The target is a protein from Bacillales annotated as a transposase with a putative helix-turn-helix domain. Its binding site is mostly beta strand, with a hydrophobic patch and several arginines nearby.

Target sequence: MLVHKAYLFRIYPSVEQKNQIAKTIGCSRFVFNYFLEKWNDRYKETGKALSYGTCSLQLPILKKEFVWLKEVDSIALQSSLHNLADSYARFFKKQNKAPRFKSKNNKVQSYTTKHTNGNTVIIDNKLKLPKLGLVKFTKSREVEGRVLSATVRRNPSGEFKVEE

Starting minibinder, 74 residues: EDSYEIQTPAGPEKRRRRYLEIGIDLLFSIVDFDPGDIYLIIAVEVEEEDPPPAIEIFNSNGEIIATLPVDDDQ

The binder begins by threading its second strand between target stretches Met1 to Ile11 and Arg146 to Asn155, while its third strand flanks the first stretch. All structures and binding effects here are computed, not measured. Substitutions always refer to the binder.

## Positions 6, 19 and 51

Would p.Ile6Val/p.Tyr19Trp/p.Pro51Val make a stronger or weaker binder? Stronger, the model predicts.

Positions 6 and 19 have no lasting target contact either way, and loop residue Val51 only grazes target Met1 and Val3, where proline rested. Binder Ala54 gains backbone pairing with target His4, but no single substitution can take the credit. All three carry forward.

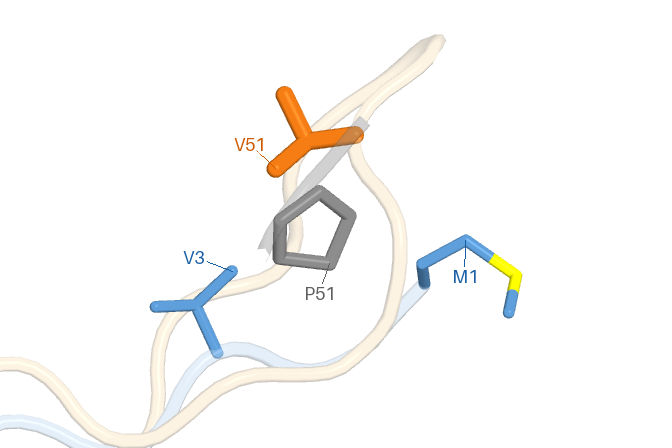
The p.Pro51Val substitution by target Met1 and Val3, with the old side chain gray, the new one orange and target residues blue. Here and below, any dashes link polar atoms that lie close in one sampled model; a bond that most other predictions lack is treated as absent in the text.

## Position 34

Would you keep p.Asp34Gly or drop it? Drop it; predicted binding suffers.

The loop aspartate forms a salt bridge with target Arg10. Glycine offers a backbone hydrogen bond to target Asn155, which apparently cannot make up for the lost charge and added flexibility.

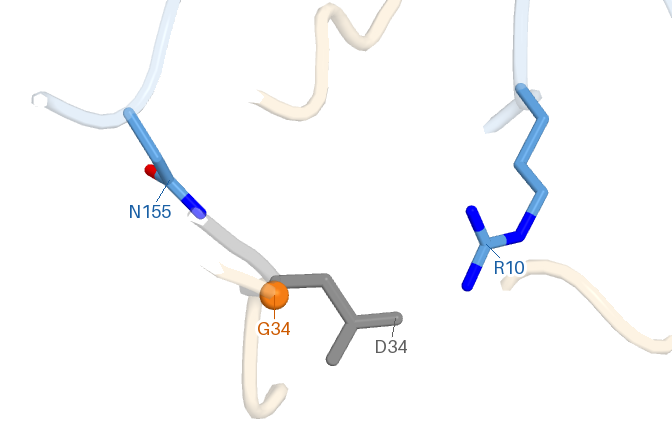
The p.Asp34Gly substitution with target Arg10 and Asn155.

## Positions 34, 39 and 62

Does p.Asp34Gly/p.Tyr39Leu/p.Gly62Asp make the binder less sticky? Yes, far less by prediction.

The model cannot place this candidate reliably. Beyond the Asp34 salt bridge, it gives up Tyr39, which lies against target Leu8 and Arg10 and hydrogen bonds to the latter. It also replaces Gly62, whose backbone bonds to target Ser140 and Arg141. Since p.Asp34Gly alone costs less, one or both additions probably contribute.

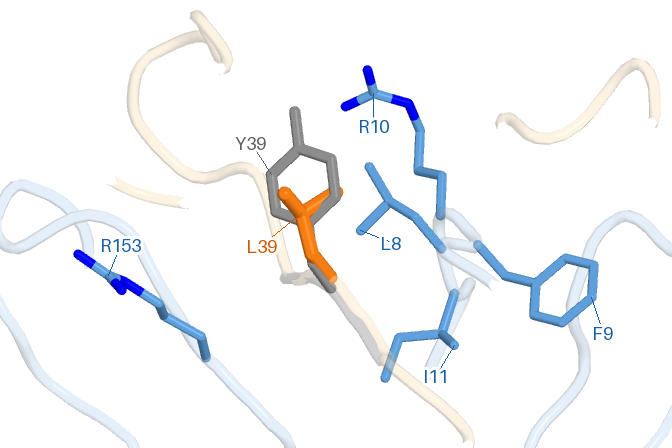
The p.Tyr39Leu substitution among target Leu8, Arg10 and Arg153.

## Positions 10, 56 and 59

True or false: p.Ala10Leu/p.Glu56Asp/p.Asn59Ser strengthens binding. False; it is predicted to get much weaker.

Again no trustworthy arrangement emerges. Binder Ala10 and Asn59 only skim the target, whereas third-strand Glu56 pairs with its backbone and forms a salt bridge with target Lys5. The shorter aspartate may reach poorly, though it is not tested alone.

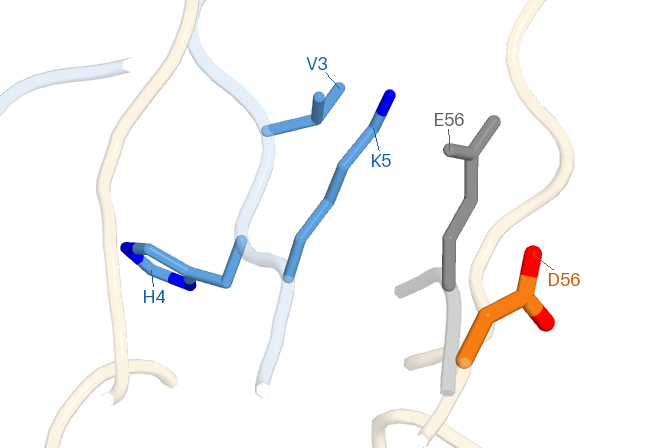
The p.Glu56Asp substitution beside target Val3, His4 and Lys5.

## Position 8

Is p.Thr8Val predicted to strengthen or weaken binding? To strengthen it greatly.

Thr8, in the first strand, has no persistent target contact. Val8 rests against target His4 and pairs with its backbone, and the binder settles differently. Its first strand now takes over the third strand's place along the target, with binder Tyr4 pairing with target Leu8 and binder Ser3 reaching target Phe9 and Ser140.

Swapping a hydroxyl for a methyl keeps the strand-friendly branched shape while plausibly making it easier to bury. This candidate becomes the best design so far.

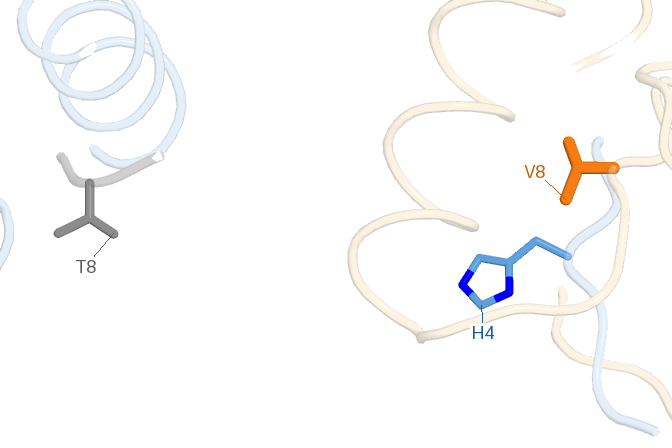
The p.Thr8Val substitution at target His4, with the old binder overlaid on the new arrangement.

## Positions 4, 38 and 44

Does p.Tyr4Gln/p.Ile38Glu/p.Val44Gln give the target a stronger partner than the best design so far? No, a much weaker one in the model.

The binder repositions, and Gln4 loses tyrosine's hold on target Leu8. In the second strand, Glu38 brings charge beside hydrophobic target Ile11 and leaves target Ile21. Gln44 hydrogen bonds to target Tyr7 but loses valine's contacts with target Gly145 through Val147. Any of these polar replacements could be responsible.

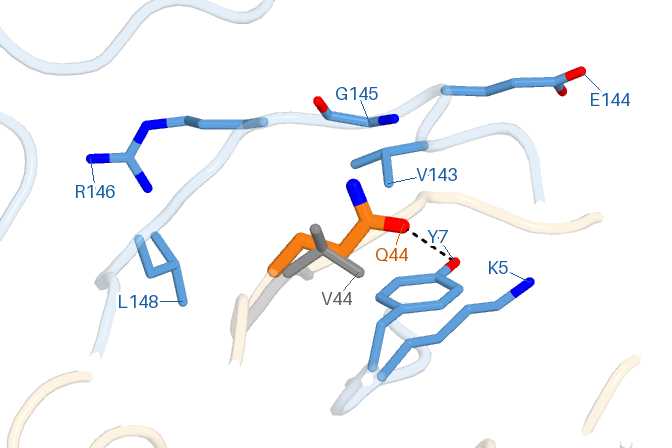
The p.Val44Gln substitution near target Lys5, Tyr7, Gly145 and Arg146.

## Positions 13, 28 and 42

With p.Glu13Ser/p.Phe28Leu/p.Ile42Val, is the binder stronger or weaker? Much weaker, by prediction.

On the helix, position 13 loses a faint touch on target His4, and position 28 loses target Leu8. Second-strand Val42 still meets target Phe9 and Val147, but no longer reaches Ile122, Leu127 or Val143 in that hydrophobic patch. First-strand contacts disappear too, and the blame cannot be divided from this candidate alone.

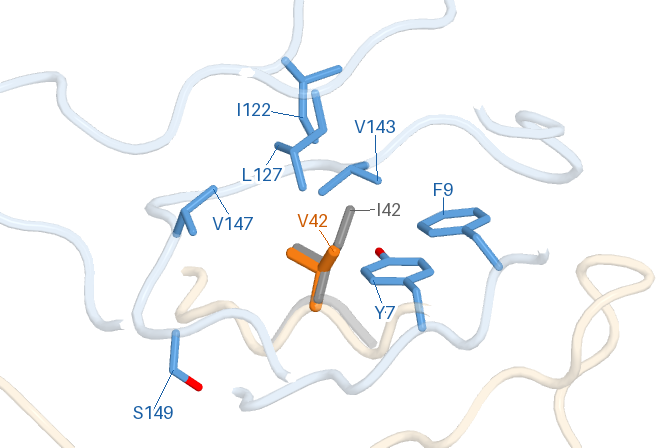
The p.Ile42Val substitution among target Phe9, Ile122, Leu127, Val143 and Val147.

## Leucine at position 46

Keep p.Val46Leu or drop it? Either way; predicted binding hardly moves.

This second-strand residue retains its backbone pairing with target Val3 and its contact with target Lys5. Leucine trades target Gly145 for side-chain contact with that valine, seemingly an even exchange. Val46 stays.

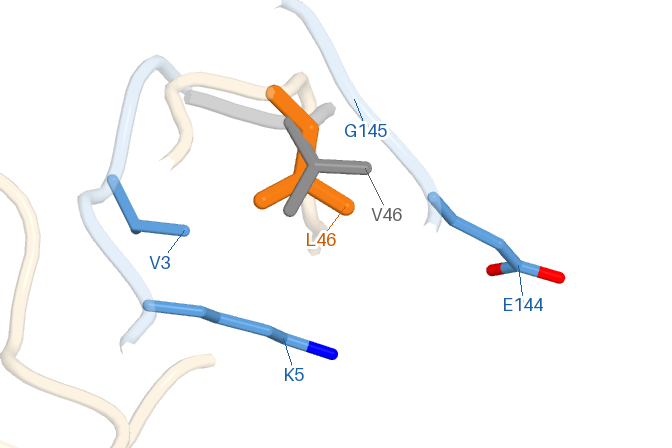
The p.Val46Leu substitution near target Val3, Lys5 and Gly145.

## Position 45

Does p.Glu45Val make the binder less sticky? No, it is modelled as about equally sticky.

Valine gives up the salt bridge to target Arg146 but keeps the backbone pairing, and lies against that arginine and target Leu2, His4 and Leu148. Nonpolar contact may offset the lost charge. Glu45 is retained.

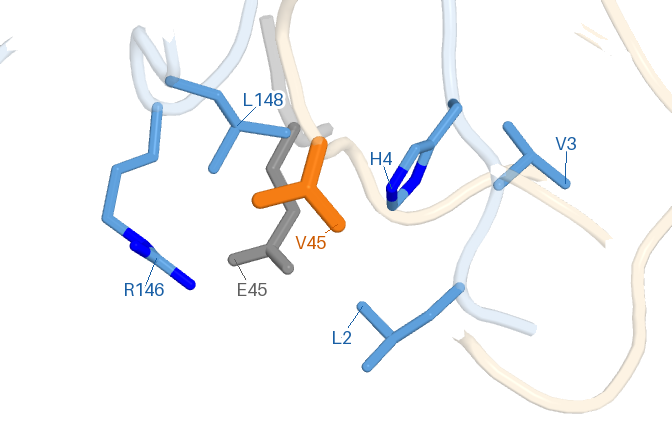
The p.Glu45Val substitution among target Leu2, His4, Arg146 and Leu148.

## Positions 3, 28 and 48

True or false: p.Ser3Tyr/p.Phe28Glu/p.Glu48Phe strengthens binding. False; predicted binding weakens.

Tyr3 adds contact with target Tyr7 but forfeits serine's hydrogen bonds to target Ser140 and Arg141. Glu28 trades target Leu8 for a salt bridge with target Arg153, while Phe48 loses the bridge to target Lys5. Together, the new aromatic contacts and charge pairing apparently fall short of what they replace.

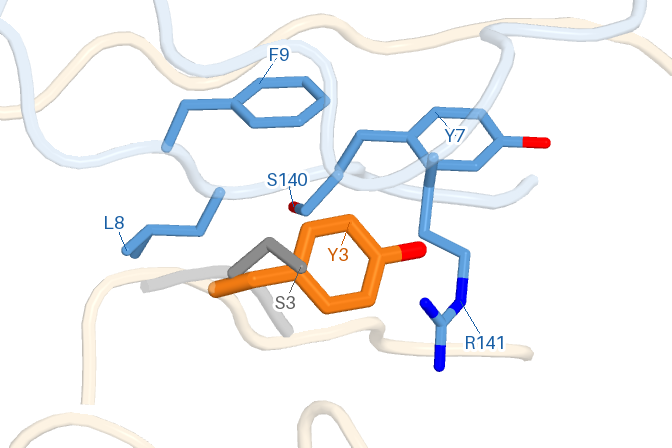
The p.Ser3Tyr substitution by target Tyr7, Phe9, Ser140 and Arg141.

## Position 28

Is p.Phe28Leu alone predicted to strengthen or weaken binding? To weaken it sharply.

Phenylalanine spans target Leu8 and Arg153, whereas leucine touches only the arginine and has no charge to pair with it. Binder Tyr4 and Arg16 also lose contacts, suggesting a wider loosening. This substitution could by itself explain the earlier drop with p.Glu13Ser/p.Phe28Leu/p.Ile42Val.

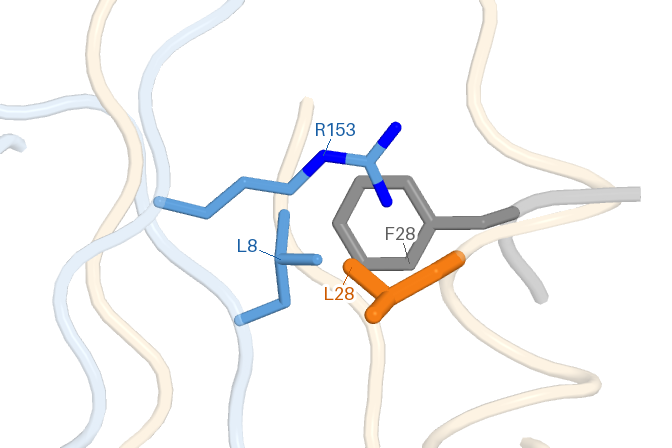
The p.Phe28Leu substitution with target Leu8 and Arg153.

## Position 50

Does p.Asp50Glu give the target a stronger partner? No, an equivalent one by prediction.

Both acidic side chains merely brush target Met1 from a loop, so extra length probably has little to act on. Asp50 stays.

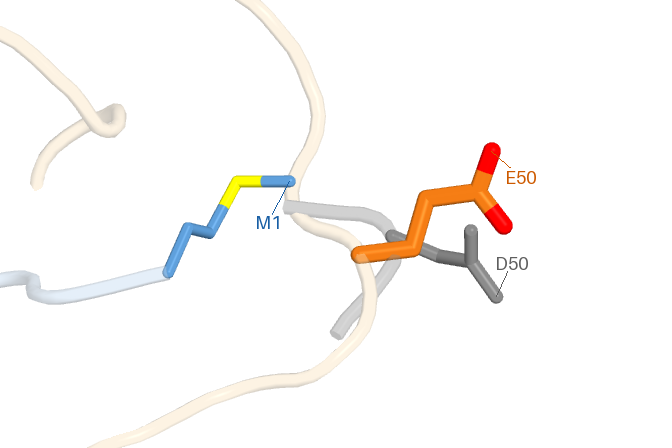
The p.Asp50Glu substitution near target Met1.

## Positions 41, 47 and 58

Would p.Ile41Val/p.Glu47Met/p.Phe58Asn yield a stronger or weaker binder? Neither; the prediction is comparable.

Val41 loses side-chain contact with target Thr151 but keeps the backbone pairing. Met47 exchanges a hydrogen bond to target Met1 for nonpolar contact, and position 58 scarcely reaches target Arg141 either way. The second strand stays paired, which may explain the tolerance. None is adopted.

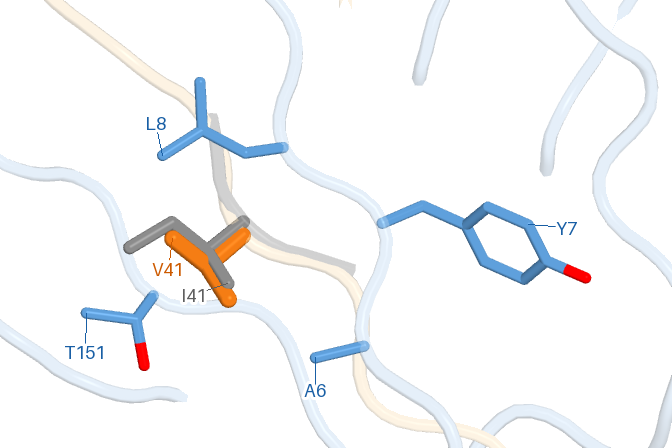
The p.Ile41Val substitution beside target Leu8 and Thr151.

## Positions 28, 37 and 38

Keep p.Phe28Asp/p.Asp37Leu/p.Ile38Thr or drop it? Either way; computed binding is about level.

Leu37 loses the salt bridge to target Arg10 and pairing with target Asn155. Thr38 holds target Ile11 but loses target Ile21 and Arg154. Asp28 leaves target Leu8 and forms a salt bridge with target Arg153, which might compensate, though the contacts do not fully explain the tie. So position 28 need not always be aromatic. The best design so far stands.

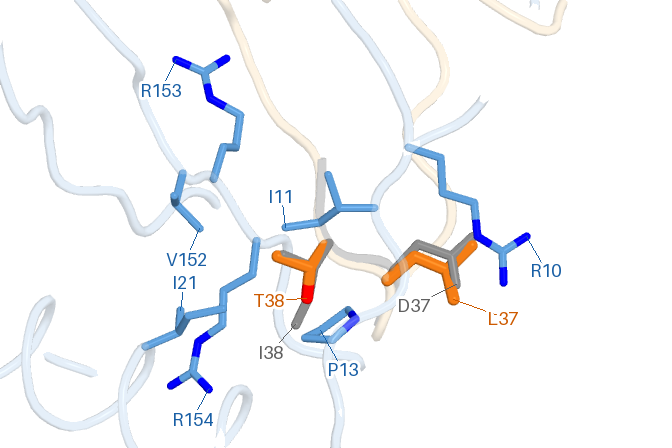
The p.Asp37Leu/p.Ile38Thr substitutions near target Arg10, Ile11, Ile21 and Arg154.

## Position 16

Does p.Arg16His make the binder less sticky? No, predicted stickiness is similar.

From the helix, histidine preserves contact with target Val3 and the hydrogen bond to target His4, while losing target Leu2. Arginine's full length and charge seem dispensable, but with nothing gained it stays.

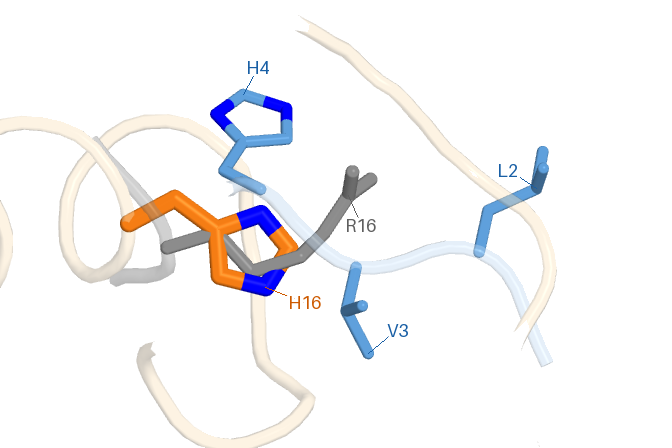
The p.Arg16His substitution by target Leu2, Val3 and His4.

## Position 6

True or false: p.Val6Ser strengthens binding. False; the model has it far weaker.

Val6 pairs with the backbone of target Ala6. Serine loses that pairing, and the first-strand contacts of binder Ser3 and Tyr4 go too. Serine has a backbone just as valine does, so the likely cause is indirect: a branched, hydrophobic side chain better holds this strand in place.

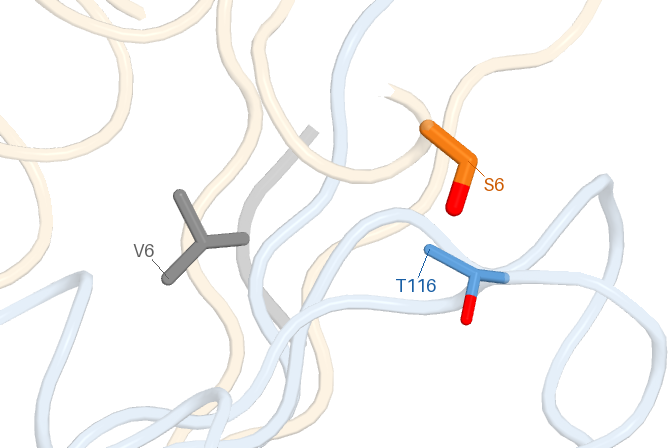
The p.Val6Ser substitution with target Thr116, the old binder overlaid on the new arrangement.

## Threonine at position 46

Is p.Val46Thr predicted to strengthen or weaken binding? Neither; it stays about the same.

Like leucine, threonine keeps the pairing with target Val3 and contact with target Lys5 while losing target Gly145. This position appears to rely mainly on its backbone. Valine remains.

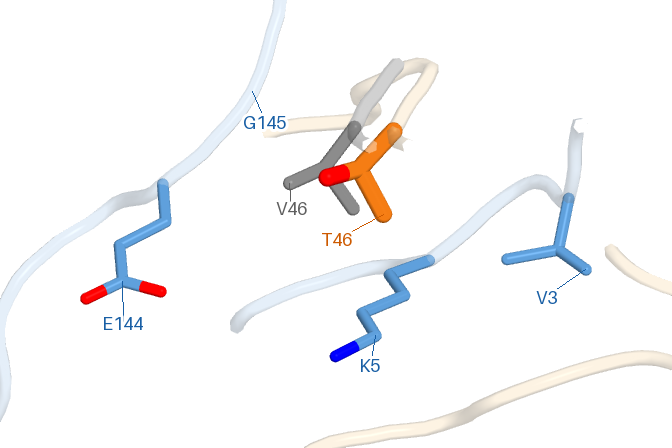
The p.Val46Thr substitution near target Val3, Lys5 and Gly145.

## Position 60

Does p.Ser60Asp give the target a stronger partner? No, a far weaker one is predicted.

The loop serine only grazes target Ser140 and Arg141. Aspartate gains a salt bridge to target Arg10 and contact with target Leu8, but binder Ser3 and Tyr4 lose their hold. The loop seems to compete with the first strand for the same site.

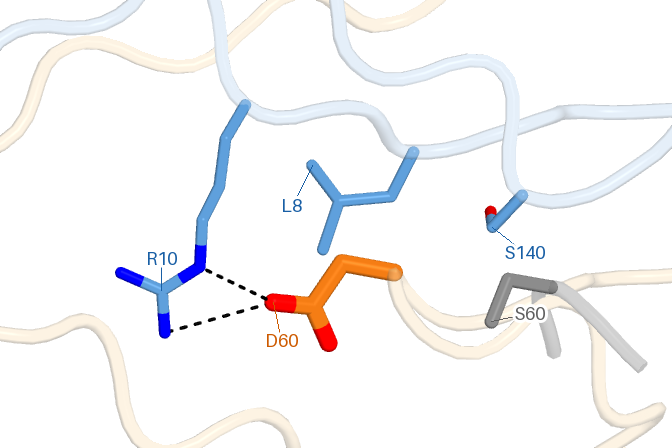
The p.Ser60Asp substitution with target Leu8, Arg10 and Ser140, the old binder overlaid on the new arrangement.

## What the target wants

The best design overall carries p.Ile6Val/p.Thr8Val/p.Tyr19Trp/p.Pro51Val. It is predicted to bind far better than the start, with a confidently modelled interface.

Final sequence: EDSYEVQVPAGPEKRRRRWLEIGIDLLFSIVDFDPGDIYLIIAVEVEEEDVPPAIEIFNSNGEIIATLPVDDDQ

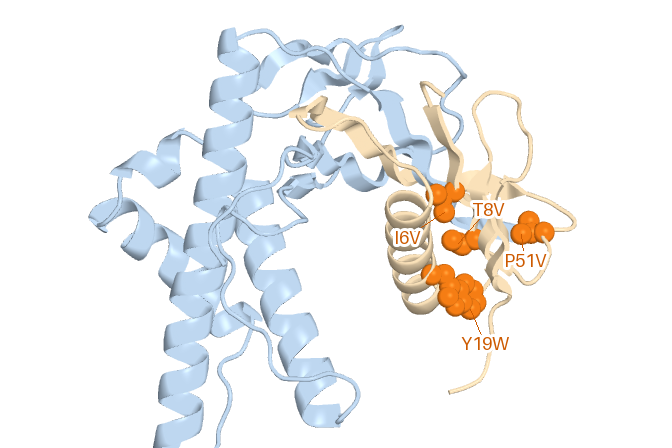
The final complex, with the target pale blue, the binder pale orange and side chains that differ from the start as orange spheres.

The predictions favor a binder that sandwiches the target's opening strand between two of its own. Binder residues 36 to 48 supply the long pairing, with hydrophobic Leu40, Ile42 and Val44 facing the region around target Tyr7, Phe9 and Leu127. On the other side, branched nonpolar Val6 and Val8 have the clearest individual support, accompanied by small, hydrogen-bonding Ser3 and aromatic Tyr4.

On the binder's helix, the predictions favor Phe28 spanning target Leu8 and Arg153, though aspartate is tolerated in one combination. Binder Asp34 is preferred over glycine, at least in the earlier arrangement, while positions 16, 45, 46 and 50 accept the alternatives tried.

The choices to avoid, by these predictions, are serine at binder position 6, threonine at 8, leucine at 28 and aspartate at 60. A new salt bridge appears to be a poor bargain if it comes with the loss of first-strand pairing.